Side-chain swaps in a minibinder against an ASCH domain

The surface this binder covers, on an ASCH domain-containing protein from Roseateles, combines a helical stretch bearing acidic and hydrophobic side chains, a nearby tryptophan, and a loop rich in aromatic rings. Nothing here rests on measurement: all structures and outcomes are computed.

Target: MRTLSIRQPWAWLIAQGHKTIENRDWSTGYRGEFLIHAGAGIVQRDYREIAAHLDAELGILVPPFTDLDRVPRGGIVGVATLTGIVTESDDPFFQGPFGWKLANATPLHFIAAKGQLGWFDHPRPAALKEAA

Starting binder, 87 residues: DDDDDDDRSFSLQLFNFFLNIAFRRLKRGDITDPKDRREAKKLAKQARRNPEAFKKYLRIFKKYGGDDDPLVKILEKFWNRFFKGKR

In silico complex, binder last:
């Protein structure tokens, strides 16, 4: 199943439906479901700065950096659907140049996995076989 | 994990996130003069890649929000990391 590595808290924001645009400097013709992989590469200081401004500016409360049950890193954390790509948006999470529009985001129980740049494959989680 | 390009790319993503927060404040009407607001909207599109556009954008934002605004401080910090450190 197609999988994309995204750093926390962005992966959590997507899985919870708060963030419906993912930014990439590359485009894709793929449309459909993909697994959200939470990358390992964030330090606590940067996470705290992001969290403070999400609260102050958008009213979004993310879990504490140390809450490994809610914001785990280094594995699968959810599923979303890529529905379209835009190059302009008023969404506060849009940076561009390509905004990947996301829908139907759902958190999943954590599955430890190594991340990779770009699209990569991961076995379809058992929880999704019954939903699909 | 141990990718130096990934650290720089992530820091740039944070910078662009905070630029987007500033743009949201601009759109909610924090810049009351129509001329300043129009100029700030043009500069906001360029501020990510253009040092001089960023400085002008930030000057407008300081005029209405002040120098001690936490968002202004964080934007200047990332600016110094990406653009001003080239001496």
């Amino acid at each position: 199943m197609r999988t994309l590595s995204i750093r926390q808290p962005w992966a959590w924001l997507i899985a919870q439906g708060h963030k419906t645009i993912e930014n990439r400097d590359w485009s894709t013709g793929y449309r459909g479901e993909f697994l959200i992989h939470a990358g390992a590469g964030i330090v606590q200081r940067d996470y705290r700065e992001i969290a403070a401004h999400l609260d102050a500016e958008l009213g979004i409360l993310v879990p504490p950096f140390t809450d490994l049950d809610r914001v785990p890193r280094g594995g699968i954390v959810g599923v979303a659907t890529l529905t379209g790509i835009v190059t302009e948006s008023d969404d506060p999470f849009f940076q561009g140049p390509f905004g990947w529009k996301l829908a139907n985001a759902t958190p999943l129980h954590f599955i430890a996995a190594k991340g990779q740049l770009g699209w990569f494959d991961h076995p379809r989680p058992a929880a999704l076989k019954e939903a699909a | 994990d141990d990718d130096d390009d990934d650290d720089r790319s992530f820091s740039l993503q944070l910078f662009n996130f905070f630029l987007n927060i500033a743009f949201r404040r601009l759109k909610r009407g924090d810049i009351t003069d129509p001329k300043d607001r129009r100029e700030a909207k043009k500069l906001a599109k360029q501020a990510r890649r253009n040092p001089e556009a960023f400085k002008k954008y930030l000057r407008i934002f300081k005029k209405y929000g002040g120098d001690d605004d936490p968002l202004v401080k964080i934007l200047e910090k990332f600016w110094n990391r990406f653009f001003k450190g080239k001496r």

Swaps are always in the binder. Each mutant is built on and compared with the reference, the best design so far, which changes only where stated.

1. Swapped into the starting design, K27M and R48A are predicted to leave binding essentially unaltered. The start has no dependable placement on the target, and neither M27 in helix 1 nor A48 in a loop finds a lasting partner.

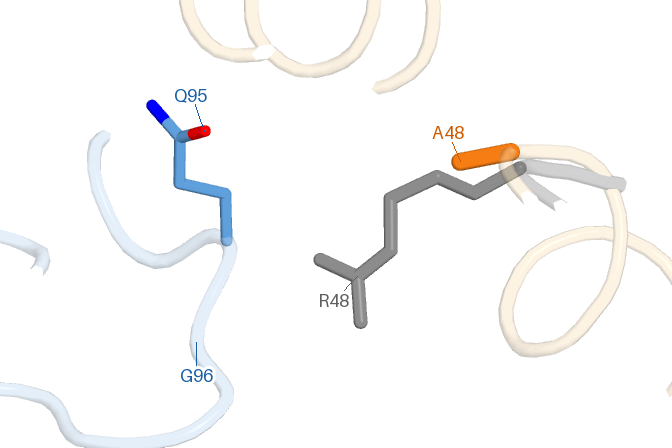
R48A near target Q95 and G96, with the old side chain gray, the new one orange and target residues blue. Throughout, dashed lines are the polar contacts of just the one model drawn; a bond that most other predictions lack is treated as absent in the text.

2. With L14K and F18H, the binder is expected to bind more loosely. Both swaps make helix 1 more polar. Neither design settles into a reliable position, so contacts cannot explain the difference.

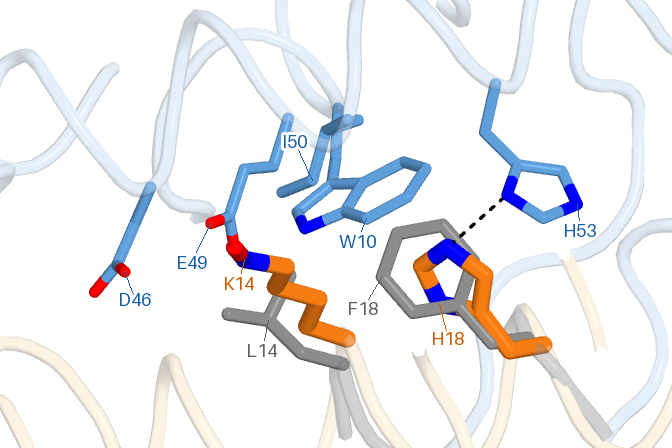
L14K and F18H with target W10, D46, E49, I50 and H53.

3. For N16K with F78Y, the predicted outcome is a gain of affinity. A defined pose appears. K16 in helix 1 lies against target Q95 and hydrogen-bonds to the backbone of target G96. Y78 in helix 4 rests on target D46 and E49 and hydrogen-bonds to both, which phenylalanine, lacking a hydroxyl, could not do. Either swap may be responsible, and both enter the reference.

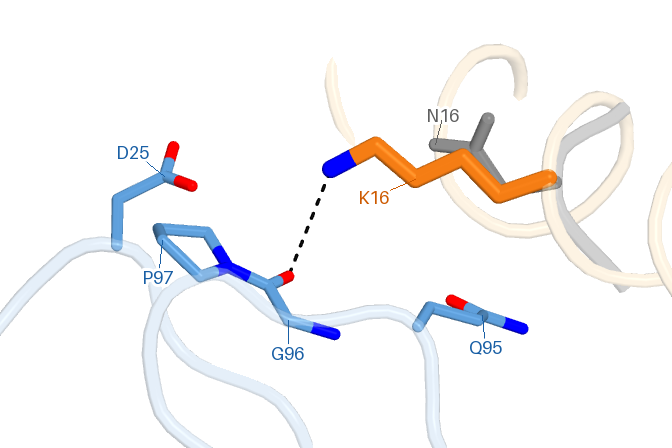
N16K with target D25, Q95, G96 and P97.

4. Here we examine L14R and I21K. Modelled binding is greatly diminished, and the pose becomes uncertain. In the reference, L14 touches target D46 and I50, and I21 leans on target E57. Nearby acids might seem to invite positive charges, but these helix 1 positions probably need nonpolar packing more.

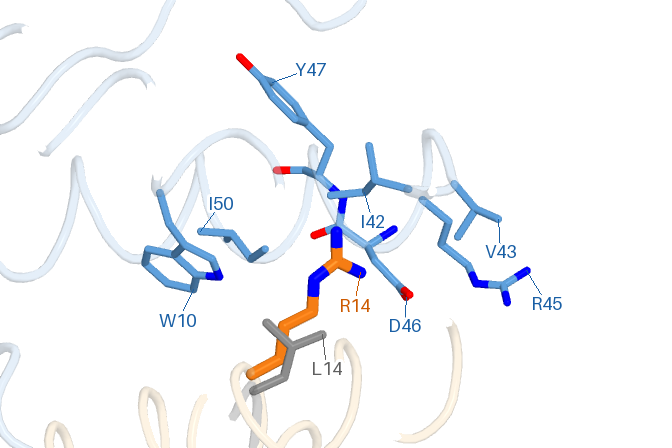
L14R, laid onto the reference pose, with target W10, D46 and I50.

5. For F17L with F18H, the binding outlook is likely negative. Binder F17 sits against target W10, L54 and F93, and its neighbour F18 against target E49 and H53. The mutant has no reliable placement, and this pair alone cannot tell us which ring is missed.

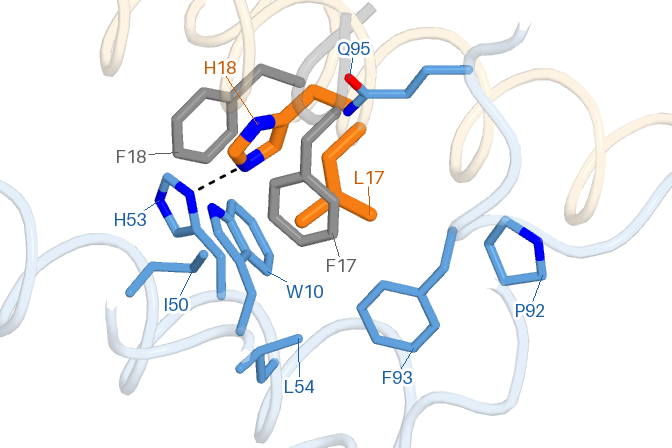
F17L and F18H with target W10, H53, L54 and F93.

6. Introducing R24D and R81E is predicted to impair binding. Binder R24 touches target P92, while R81 in helix 4 forms a salt bridge with target D46, despite lying near target R45. The pose loses definition, plausibly because E81 would confront D46 with its own charge, though shortening residue 24 may also matter.

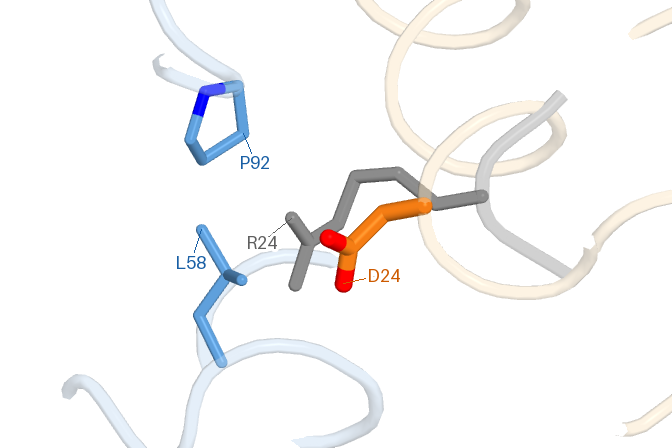
R24D with target L58 and P92.

7. With R25M and R81I, the binder is expected to bind far more loosely. Binder R25 lies along target E57 and pairs with its charge, and R81 pairs with target D46. Nonpolar replacements can form neither salt bridge, which may be why no clear pose remains.

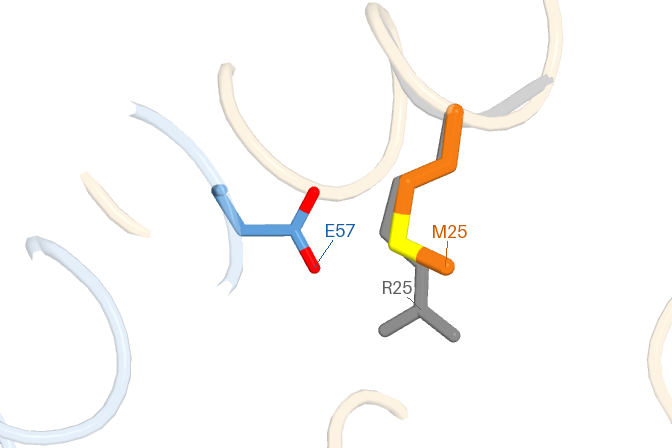
R25M, laid onto the reference pose, with target E57.

8. For F17S with K77E, the predicted outcome is a large loss of affinity, with no trustworthy pose. Serine is small and polar, a poor match for target W10, L54 and F93. In helix 4, K77 sits near target R45 but forms a salt bridge with target E49, which glutamate would repel. Either change could be costly.

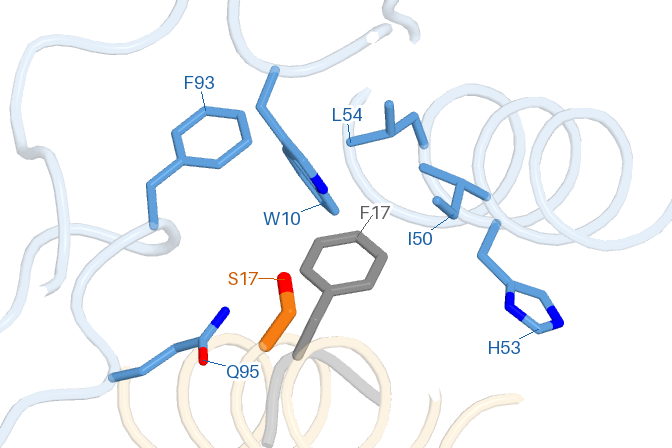
F17S with target W10, L54 and F93.

9. Next come F18N and R28Y. Computed binding is sharply diminished, and the placement becomes unreliable. The swaps remove the ring lying against target E49 and H53, and a salt bridge from helix 1 to target E57. Every mutant so far with a polar residue 18 has fared worse, though always with a second swap.

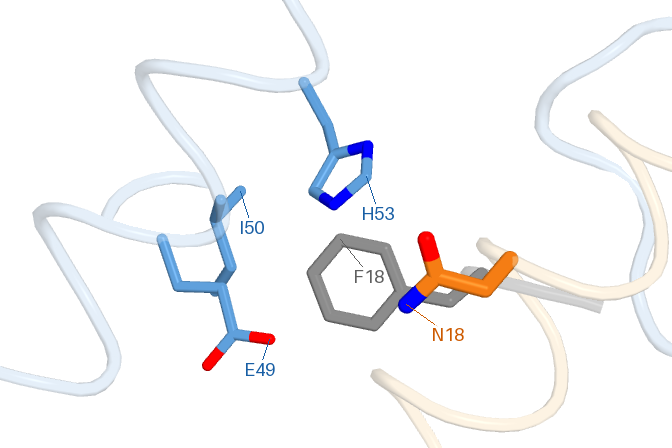
F18N with target E49, I50 and H53.

10. For F17L alone, the binding outlook is likely positive. Leucine keeps target W10 and F93 and exchanges target L54 for P92, so a smaller hydrophobe seems to seat well here. The pose shifts: binder F10 moves from target I42 to I50, binder Q13 hydrogen-bonds to target W10, and binder N20 meets target P92. Meanwhile, binder F18 leaves target E49 and binder R24 leaves target P92. F17L joins the reference, and the result points to F18H as the liability in mutant 5.

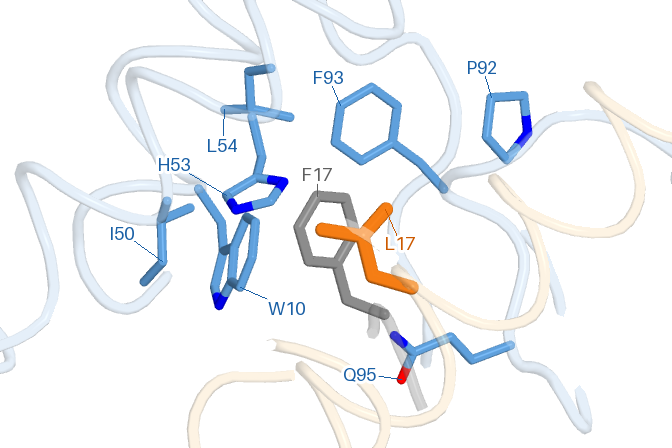
F17L with target W10, L54, P92 and F93.

11. Swapped into the reference, D2P makes no appreciable difference to predicted binding. In the N-terminal loop, D2 only grazes target R7 and R24, and proline merely brushes target L117. Such marginal contacts probably contribute little.

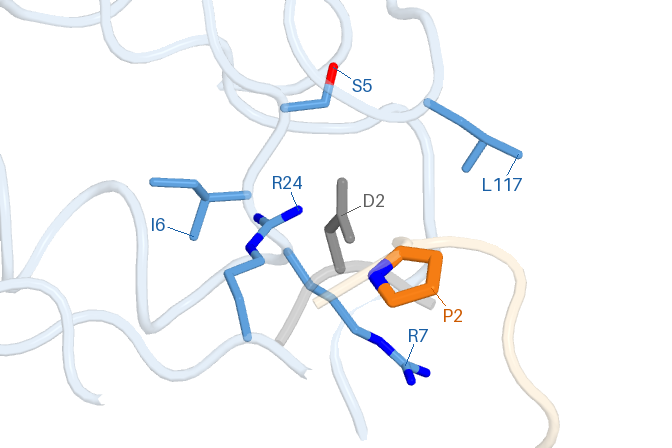
D2P with target R7, R24 and L117.

12. With F10R and K27G, the binder is expected to bind much more loosely. Binder F10 nestles against target W10, Q44 and I50, whereas arginine touches target V43 and brings its charge near target R7. Glycine gives up the salt bridge from binder K27 to target D90 and may also destabilize helix 1. We cannot divide the cost between the swaps.

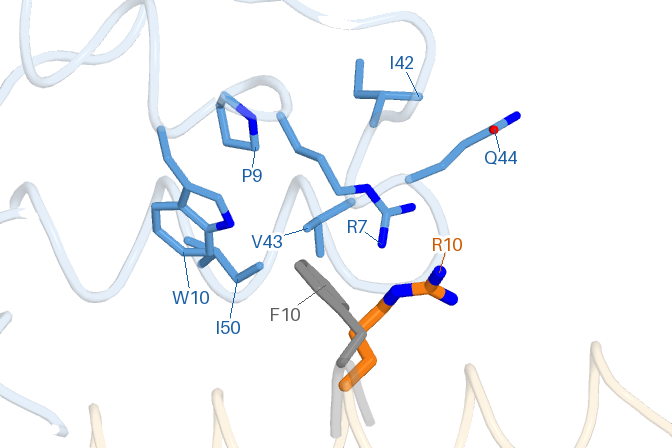
F10R with target R7, W10, V43, Q44 and I50.

13. For D7W with R24Y, the predicted outcome is a steep loss of affinity. Binder D7, in helix 1, forms a salt bridge with target R45, while tryptophan finds no stable partner. Tyrosine preserves the contact of binder R24 with target L58. The lost bridge is the visible suspect, but neither swap is isolated.

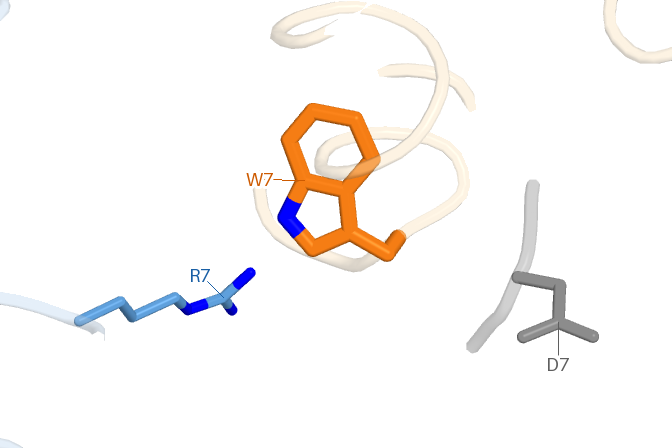
D7W near target R7, with the old binder laid onto the new pose.

14. Now consider L17I and R24Q. Modelled binding is greatly diminished, leaving no defined pose. Binder L17 fits against target W10, P92 and F93. Isoleucine is equally hydrophobic, but branches closer to the backbone and may fit poorly. Glutamine also shortens and neutralizes the binder side chain that reaches target L58.

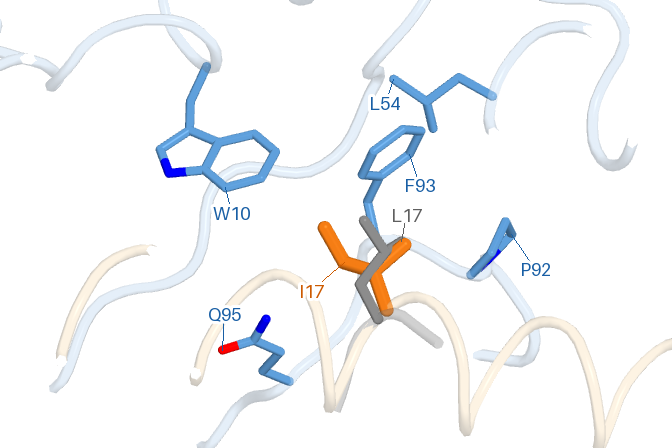
L17I with target W10, P92 and F93.

15. For F10R with I74S, the binding outlook is likely positive, by a wide margin. Binder R10 leaves the phenylalanine's partners for target I42 and D46, still near the like charge of target R7. In helix 4, I74 only presses against target E49 and H53, whereas serine hydrogen-bonds to both and stays against H53. Binder L71 gains contact with target H53, and binder Y78 with target E49. The Q13 hydrogen bond to target W10 and the I21 contact with target L58 disappear. Both swaps enter the reference. Since F10R also appears in mutant 12, its partner swap evidently matters, and a small hydroxyl plausibly suits this polar patch, but neither swap is tested alone.

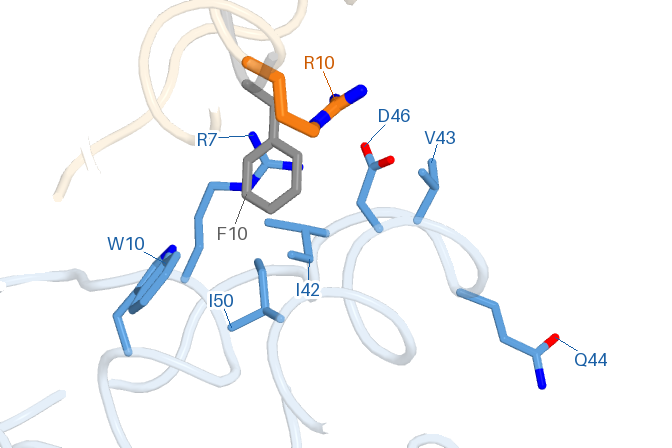
F10R with target R7, W10, I42 and D46.

16. Introducing N50D and L58E leaves predicted binding about the same. These binder positions, in a loop and in helix 3, make no persistent target contact before or after, so the added charges probably lie too far away to matter.

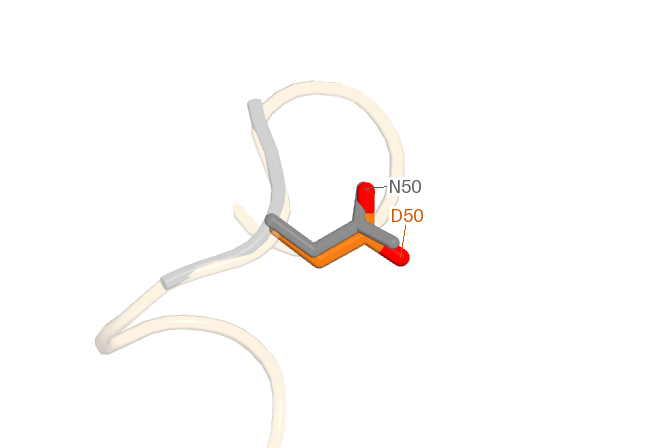
N50D, with no target residue close enough to draw.

17. With I21L, the binder is expected to bind much like the reference. Isoleucine touches target E57, and leucine adds target H53 and L58. Binder F18 regains target E49, but binder L14 loses target W10. The changes may offset each other: extra contacts at one position need not help overall.

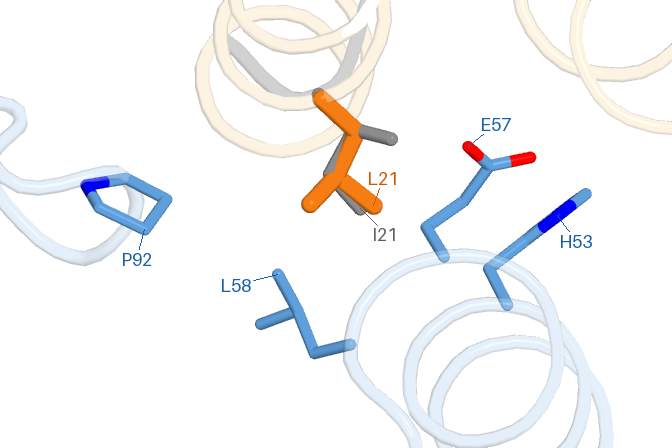
I21L with target H53, E57 and L58.

18. For L14V with R48A, the predicted outcome is little change in affinity. Valine keeps target D46 and I50 but falls short of target W10, and binder residue 48 stays off the interface. Binder F18 picks up target E49 as binder Y78 loses its hydrogen bond to it. Position 14 apparently tolerates a smaller hydrophobe.

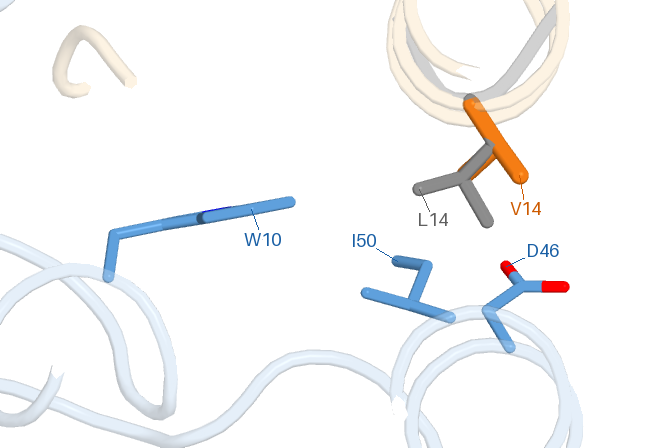
L14V with target W10, D46 and I50.

19. Here we examine L17I and N20F. Computed binding is severely diminished, and the pose is no longer dependable. Binder L17 contacts target W10 and F93. Binder N20 rests on target P92 and hydrogen-bonds to the backbone of target P92 and F94, which a phenyl ring cannot do. Isoleucine 17 is again suspect, though never tested alone.

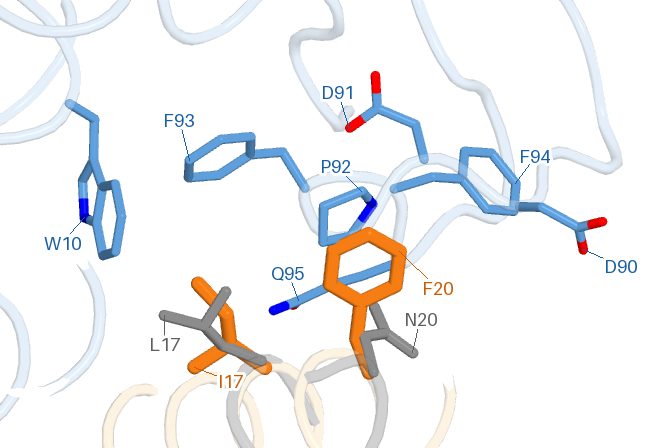
N20F and L17I, laid onto the reference pose, with target W10, P92, F93 and F94.

The best design overall is mutant 15, carrying F10R, N16K, F17L, I74S and F78Y. It is predicted to bind far better than the start, through a well-defined interface.

Final binder: DDDDDDDRSRSLQLFKLFLNIAFRRLKRGDITDPKDRREAKKLAKQARRNPEAFKKYLRIFKKYGGDDDPLVKSLEKYWNRFFKGKR

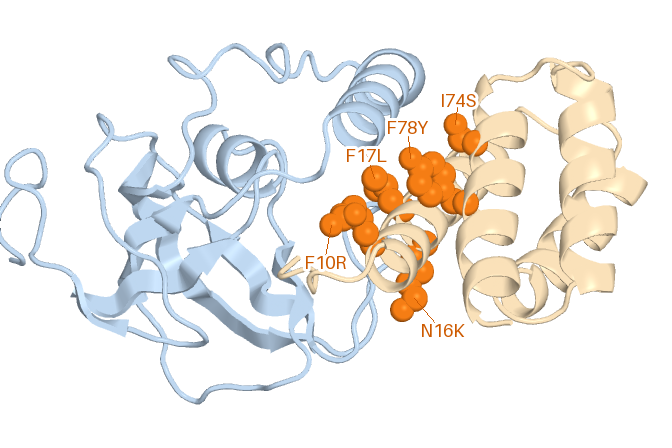
The final complex, with the target pale blue, the binder pale orange and side chains that differ from the start as orange spheres.

What does this target want? Along binder helix 1, the predictions favor a hydrophobic center: leucine at 17 against target W10 and F93, leucine or valine at 14 against target I50, phenylalanine at 18 against target H53, and isoleucine or leucine at 21. Beside it, binder K16 meets target Q95, and the amide of binder N20 engages the target's loop backbone. Binder R10, near target I42 and D46, is favored only in company with S74.

Around that center, the preferred design answers the target's acids with positive charges and hydroxyls. In helix 1, R25 and R28 pair with target E57, and K27 with target D90. In helix 4, K77 pairs with target E49 and R81 with target D46, while S74 and Y78 hydrogen-bond across target D46, E49 and H53.

The predictions disfavor polar or charged residues in the hydrophobic center, isoleucine at 17, a bulky ring at 20, and removal or reversal of the salt-bridging charges, though these warnings rest on paired swaps. The changes tried at binder positions 2, 48, 50 and 58 appear to offer little.